# Side-chain substitutions in a minibinder against a DinB family protein

The starting design was a 93-residue minibinder that laid a beta sheet and its connecting loops against a DinB family protein from a Chloroflexota bacterium.

Target sequence: MSERKEALRSHMELQHAASWAVLEGLKESDMSVEVYSAVEGTWTVKDLIGHLADGERGNLGQAQRLVAGEQTVPPDFDLDRWNRGAVRKAANRSSAELLTTIADSYSRALSFLESLDDMDLDKVGLHSSGAMMTTEDFLSRMVDHRLQHVTDIQAALG

Starting binder sequence: LEKFIEDLKELGVPDMQYHETPFGNELHHFEVNYGGKTFHLLVYDDGEYVDVKIVDEKGKKIKLEDVNLDDEEQRKEAAKKVKEFLKSVVENS

The site comprised a target loop, Gln71 to Asp78, and nearby helical residues, including Arg65, Arg81, Trp82, Arg88 and Lys89. The binder's Phe23, Leu27 and Leu42 covered nonpolar parts of this surface, while its Tyr44 hydrogen-bonded to the loop backbone. Acidic binder residues met the target's arginines and Lys89, and binder lysines met its Asp76 and Asp78.

All structures and binding effects described here were computed, not measured. Each candidate was built from the running best and compared with it, beginning with the starting design. Substitutions always refer to the binder.

## His29Tyr

His29Tyr was predicted to leave binding essentially unchanged. On the second strand, histidine had hydrogen-bonded to target Gln71 and rested against Pro74. Tyrosine lost the bond but covered Pro75 as well, so the two effects may have cancelled. The starting design remained the running best.

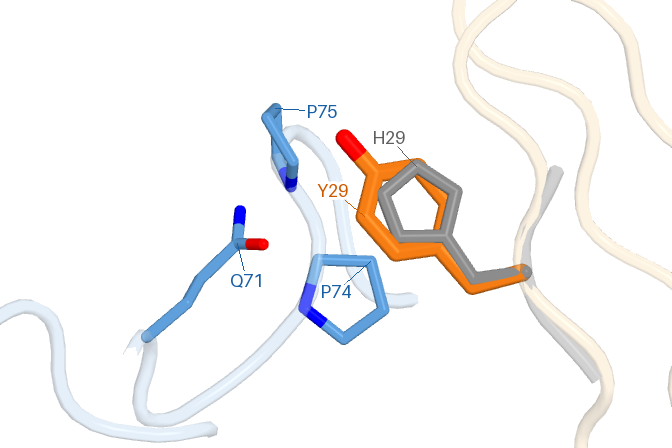
His29Tyr beside target Gln71, Pro74 and Pro75, with the old side chain gray, the new one orange and target residues blue. Dashes in these pictures mark polar contacts in a single prediction; the description keeps to bonds found in a majority of the models.

## His40Leu + Leu42Lys + Tyr44Thr

Together, His40Leu + Leu42Lys + Tyr44Thr were predicted to weaken binding greatly, and the binder could not be placed reliably. These third-strand residues had touched target Pro75, Pro74 and Asp78, respectively. Putting a charge beside Pro74 and removing tyrosine's long reach were both plausible costs. The candidate was dropped.

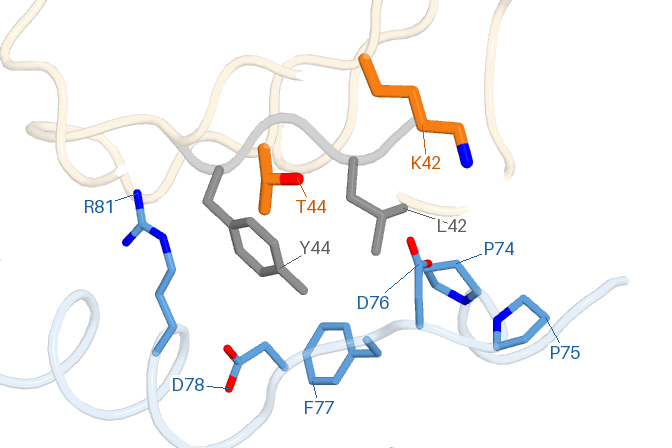
Tyr44Thr and Leu42Lys near the target's Pro74 to Asp78 and Arg81.

## His19Tyr + His40Asn

His19Tyr + His40Asn was predicted to strengthen binding and became the running best. On the third strand, His40 had leaned on target Pro75, whereas asparagine hydrogen-bonded to Asp76, a natural partner for its amide. First-strand residue 19 went from grazing target Gln71 to making no lasting contact.

Binder His29 and Leu42 also gained contacts along the target loop, although polar links to target Arg65, Gln71 and Arg88 were lost. Asn40 offered the more direct explanation, but neither substitution was tried alone.

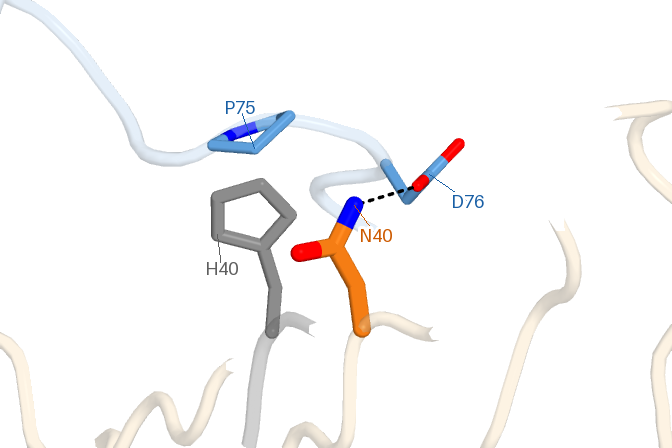
His40Asn beside target Pro75 and Asp76.

## Phe23Asp

A large weakening of binding was predicted for Phe23Asp, which yielded no dependable complex and was discarded. The phenylalanine had reached from a binder loop to target Val73, Phe77 and Trp82. A short, charged aspartate probably could not replace its cover of that hydrophobic patch.

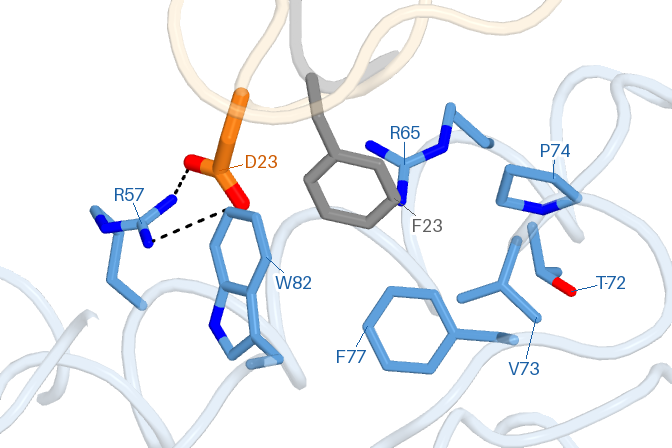
Phe23Asp with target residues including Val73, Phe77 and Trp82.

## Leu27Asn + Tyr49Leu

Leu27Asn + Tyr49Leu was predicted to weaken binding severely, leaving the binder's position uncertain. Second-strand Leu27 had nestled against target Pro74 and Phe77, which offer an amide little to bond with. Loop residue Tyr49 had touched target Arg88 and bonded to Arg81 through its backbone. Either substitution could have been responsible, and neither was kept.

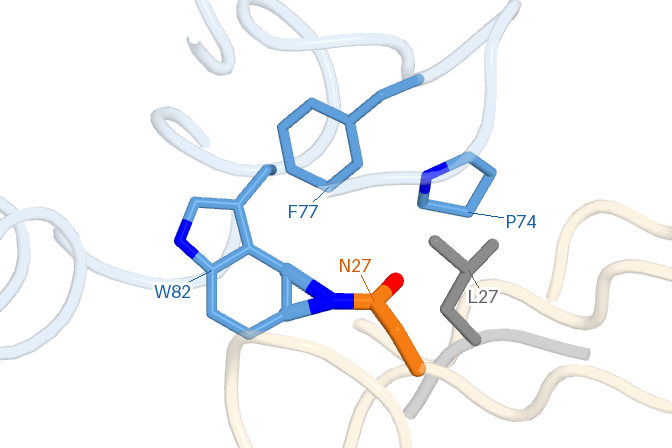
Leu27Asn near target Pro74, Phe77 and Trp82.

## Thr21Ser + Glu26Tyr + His29Tyr

With Thr21Ser + Glu26Tyr + His29Tyr, predicted binding weakened sharply and no trustworthy arrangement emerged. Serine lacked the methyl group of loop residue Thr21, which had touched target Pro74. Tyrosine could not reproduce Glu26's salt bridge to target Lys89. Since His29Tyr had been neutral in the starting design, suspicion fell mainly on the other two. The running best stood.

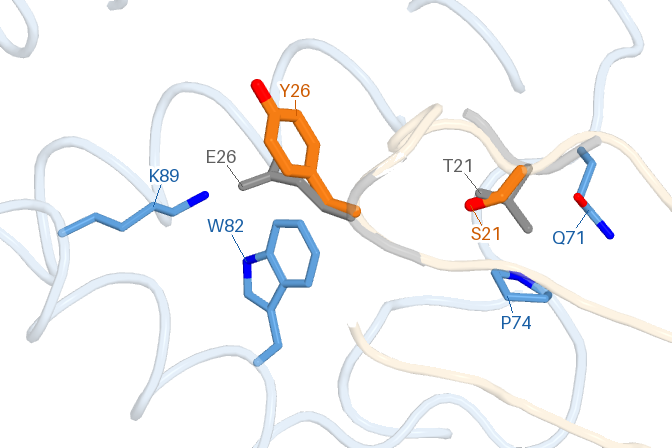
Glu26Tyr and Thr21Ser laid onto the earlier design's pose, near target Gln71, Pro74, Trp82 and Lys89.

## Glu26Lys + Leu27Asn + Tyr44Arg

Glu26Lys + Leu27Asn + Tyr44Arg was predicted to weaken binding greatly and was set aside without a credible bound structure. It put positive charges where the binder had faced target Lys89 and Arg81, and again made residue 27 polar. Repulsion and lost nonpolar contact may both have contributed.

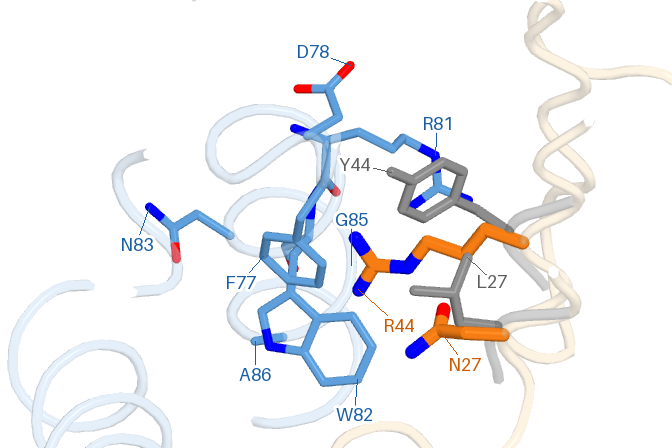
Tyr44Arg and Leu27Asn laid onto the earlier design's pose, near target Phe77, Asp78, Arg81 and Trp82.

## Asp46Ala + Lys53Glu + Lys63Met

Stronger binding was predicted for Asp46Ala + Lys53Glu + Lys63Met, which became the running best. On the fifth strand, Met63 traded lysine's salt bridge with target Asp78 for contact with Arg81, whose long side chain can accommodate a nonpolar neighbour. Elsewhere, binder Glu26 gained a salt bridge to target Arg57, Tyr44 reached Trp82, and the backbone of Asp45 bonded to Lys89.

The other substitutions looked unfavorable locally. Loop residue Ala46 gave up salt bridges to target Arg81 and Arg88, while fourth-strand Glu53 lost a bond to the Asp76 backbone and sat near the similarly charged Asp78. The contacts therefore explained the gain only in part.

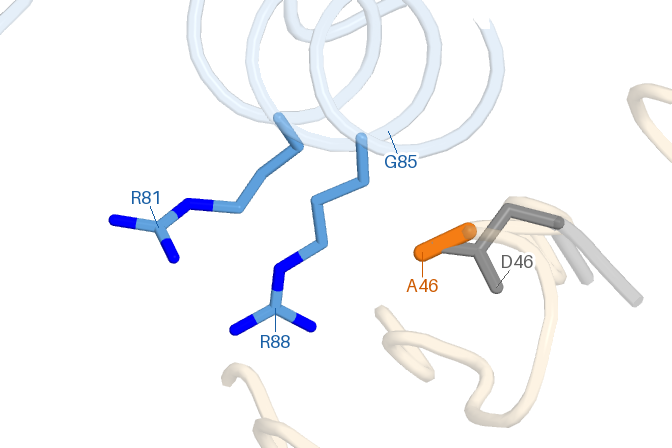
Asp46Ala beside target Arg81, Gly85 and Arg88.

## Pro22Ala + Glu26Asp + Tyr44Ser

Pro22Ala + Glu26Asp + Tyr44Ser was predicted to weaken binding and was not retained. Loop residue 22 shifted from target Arg65 and Thr72 to Gly61 and Gln62. The shorter Asp26 still paired with Lys89 but lost Arg57. Ser44 kept only Trp82, giving up Phe77, Arg81 and the bond to the Asp78 backbone. Binder Asn40 also lost its bond to Asp76, suggesting a looser hold along the target loop.

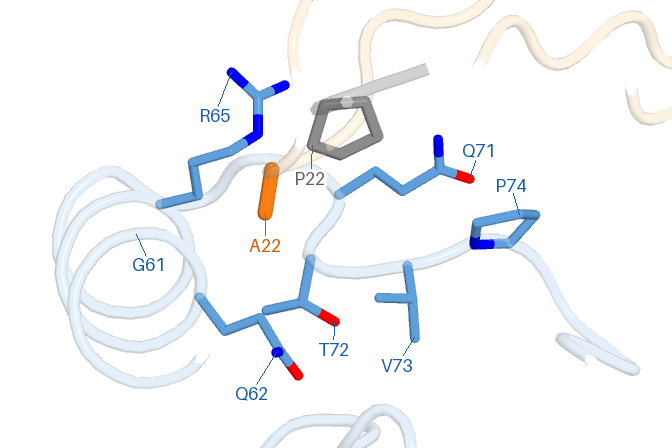
Pro22Ala near target Gly61, Gln62, Arg65 and Thr72.

## Glu20Asp + Leu42His + Asp45Glu

Predicted binding weakened markedly with Glu20Asp + Leu42His + Asp45Glu, so the running best stayed. His42 gained a hydrogen bond to the target's Pro75 backbone but gave up leucine's contact with Pro74. Glu45 lost the backbone bond to Lys89, and residue 20 remained peripheral. Salt bridges from binder Asp51 to Arg84 and binder Glu65 to Arg81 also disappeared. The new bond apparently could not offset these losses.

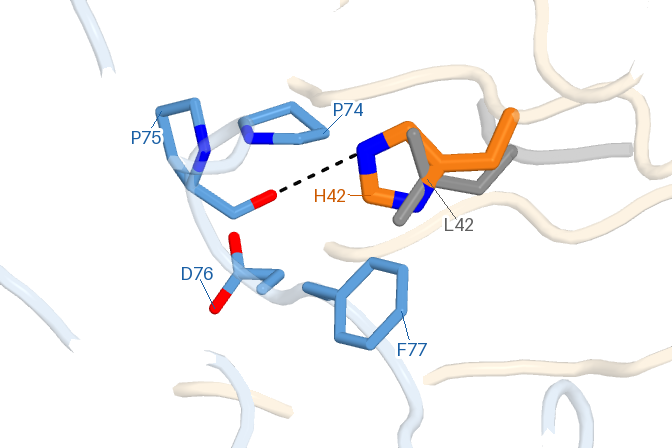
Leu42His beside target Pro74, Pro75, Asp76 and Phe77.

## Glu26Trp + Met63Val

Glu26Trp + Met63Val was predicted to weaken binding greatly and was rejected. Tryptophan touched target Asp54, Trp82, Ala86 and Lys89 but could not retain glutamate's salt bridges to Arg57 and Lys89. Val63 still met Arg81, while binder His29, Asn40 and Leu42 lost contacts with Pro75 or Asp76. Added bulk seemed a poor exchange for charge pairing, although the valine may have contributed.

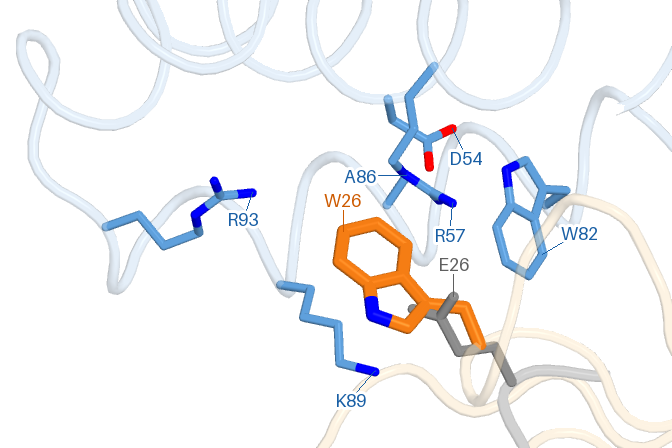
Glu26Trp among target Asp54, Arg57, Trp82, Ala86 and Lys89.

## Glu26Thr + Glu65Ile

For Glu26Thr + Glu65Ile, binding was predicted to weaken steeply, and no reliable placement was found. Loop residue Glu26 had paired with target Arg57 and Lys89, and fifth-strand Glu65 with Arg81. Neutralizing both probably removed useful attraction to this basic surface. Neither substitution was carried forward.

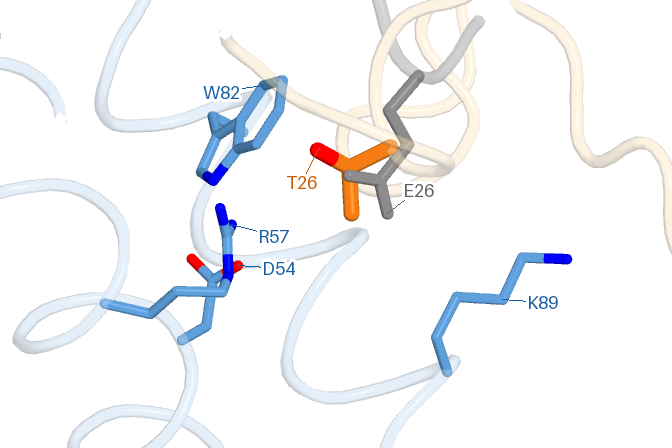
Glu26Thr near target Asp54, Arg57, Trp82 and Lys89.

## Ala46Asp

Ala46Asp, which restored the original residue, was predicted to strengthen binding and gave a new running best. Alanine had only brushed the target helix, whereas aspartate formed salt bridges with Arg81, Arg88 and Lys89. Binder Glu65 also paired with Arg84, although some contacts went, including Glu26's bridge to Arg57.

This single substitution suggested that the basic cluster favored an acid. It also implied that the earlier gain had come from Lys53Glu, Lys63Met or both, despite Asp46Ala.

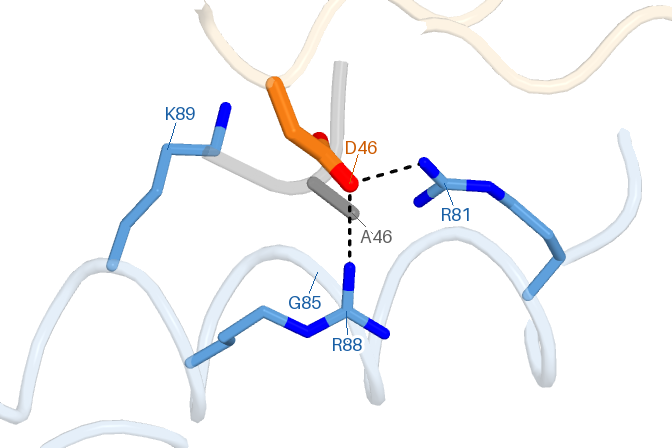
Ala46Asp beside target Arg81, Gly85, Arg88 and Lys89.

## Phe23Asp + Asn68Asp

Phe23Asp + Asn68Asp was predicted to weaken binding greatly and was not adopted. Asp23 found a salt bridge to target Arg57 and still touched Trp82, but lost Val73, Pro74 and Phe77. Loop residue 68 had no persistent target contact in either form, and binder Glu65 lost its bridge to Arg84. Uncovering the hydrophobic patch was the most evident cost.

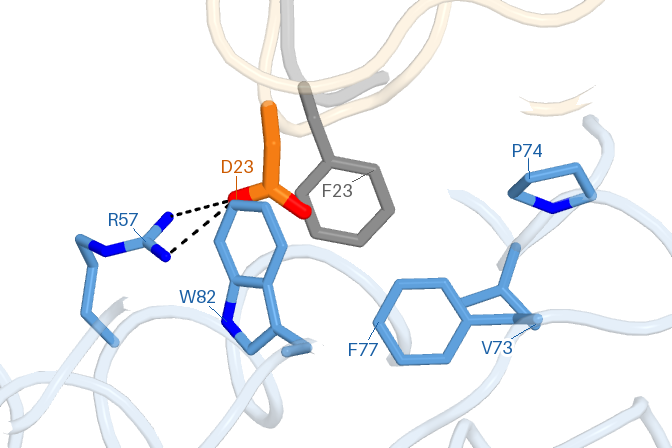
Phe23Asp with target Arg57, Val73, Pro74, Phe77 and Trp82.

## Glu20Phe + Glu26Tyr + His29Tyr

Much weaker binding was predicted for Glu20Phe + Glu26Tyr + His29Tyr, whose bound structure remained uncertain. Glu20 had only skimmed target Gln71, and His29 had lain against Pro74 and Pro75. Losing Glu26's pairing with Lys89 was a plausible cause, though not an isolated one. The running best was unchanged.

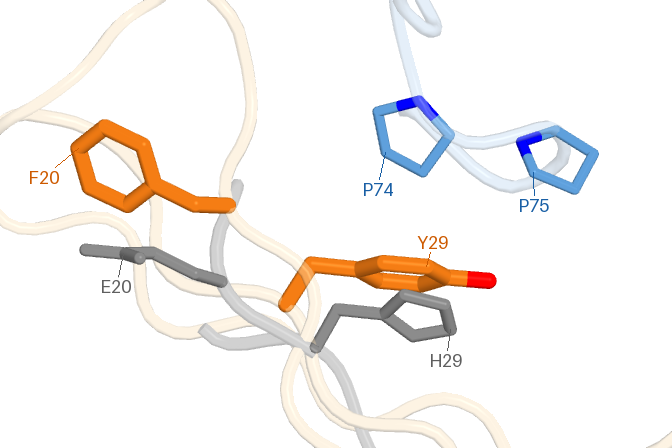
Glu20Phe and His29Tyr near target Pro74 and Pro75.

## Tyr44His + Lys61Leu

Tyr44His + Lys61Leu was predicted to weaken binding severely and was dropped, with no convincing complex. Both original residues had held target Asp78, Tyr44 by its backbone and fifth-strand Lys61 by a salt bridge. Histidine may have been too short to make tyrosine's bond, and leucine had no charge to offer.

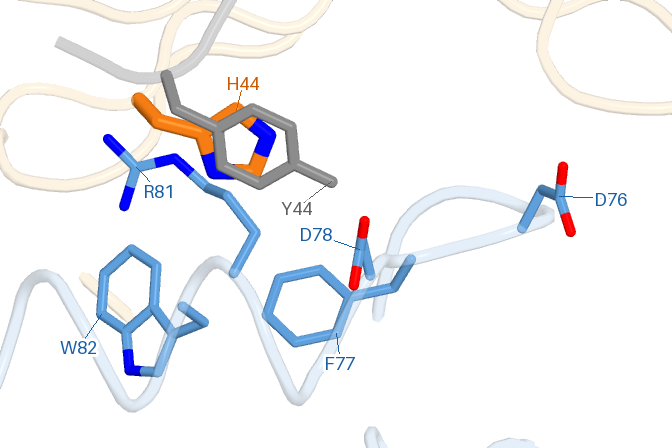
Tyr44His near target Asp76, Phe77, Asp78, Arg81 and Trp82.

## Phe23Asp

Tried alone on the current running best, Phe23Asp was predicted to weaken binding and was again discarded. Aspartate retained only target Trp82, and binder Thr21 slipped away from Pro74, again suggesting that the patch needed nonpolar cover. The loss was smaller than when Asn68Asp accompanied it, a difference the contacts did not clearly explain.

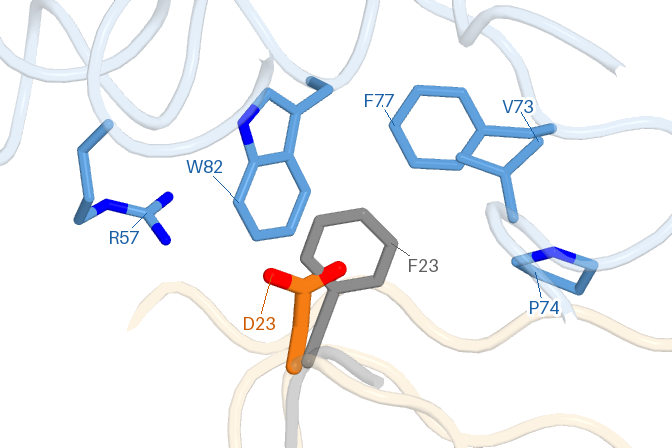
Phe23Asp near target Arg57, Val73, Pro74, Phe77 and Trp82.

## Glu20Phe + Glu26Tyr + Ile62Val

Glu20Phe + Glu26Tyr + Ile62Val was predicted to weaken binding greatly, and the binder could not be positioned with confidence. Fifth-strand Ile62 had made no sustained target contact and Glu20 very little. Removing Glu26's salt bridge to target Lys89 was again the likeliest cost, though effects on the binder's fold were possible. The candidate was not kept.

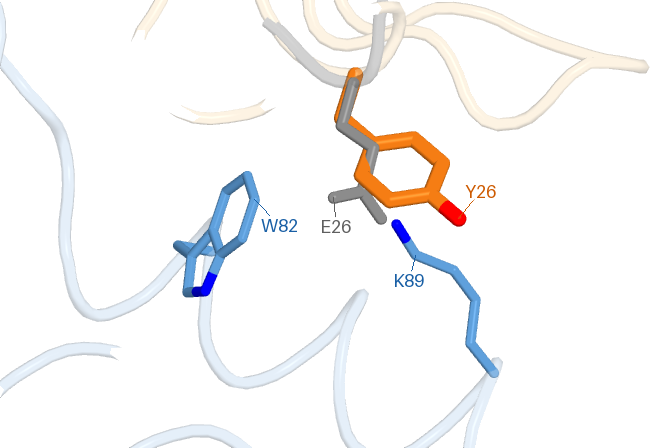
Glu26Tyr laid onto the earlier design's pose, beside target Trp82 and Lys89.

## The final design and what the target favors

The best design overall was the one produced by Ala46Asp. It differed from the start by His19Tyr + His40Asn + Lys53Glu + Lys63Met, had a confidently modelled interface, and was predicted to bind much more strongly.

Final binder sequence: LEKFIEDLKELGVPDMQYYETPFGNELHHFEVNYGGKTFNLLVYDDGEYVDVEIVDEKGKKIMLEDVNLDDEEQRKEAAKKVKEFLKSVVENS

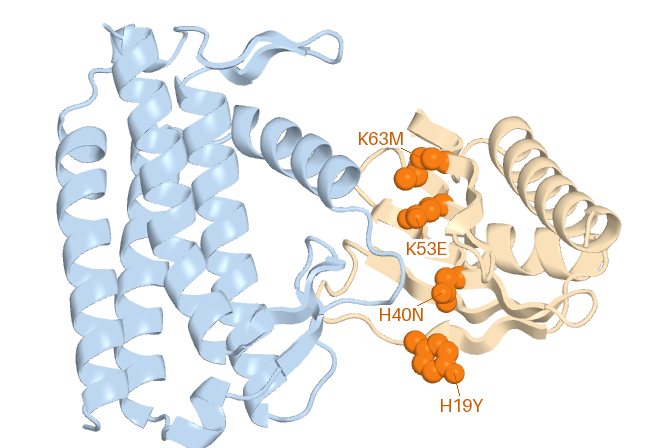
The final complex, with the target pale blue, the binder pale orange and side chains that differ from the start as orange spheres.

The predictions favored nonpolar cover for the target's Val73, Pro74, Phe77 and Trp82, supplied by binder Phe23, Leu27 and Leu42. Along the target loop, they favored Asn40 bonding to Asp76, Tyr44 reaching the Asp78 backbone and Lys61 pairing with its side chain. Facing the target's Arg81, Arg84, Arg88 and Lys89, they favored acids at binder positions 26, 46, 51 and 65. Glu53 and Met63 were favored as a pair, while position 29 accepted histidine or tyrosine in the starting design.

The evidence was clearest for Phe23 and Asp46, where single substitutions isolated the effect; the other preferences rested on combined changes or contacts. Overall, the predictions argued against putting polar or charged groups on the hydrophobic patch, shortening Tyr44, or stripping negative charge from the residues facing the basic helix.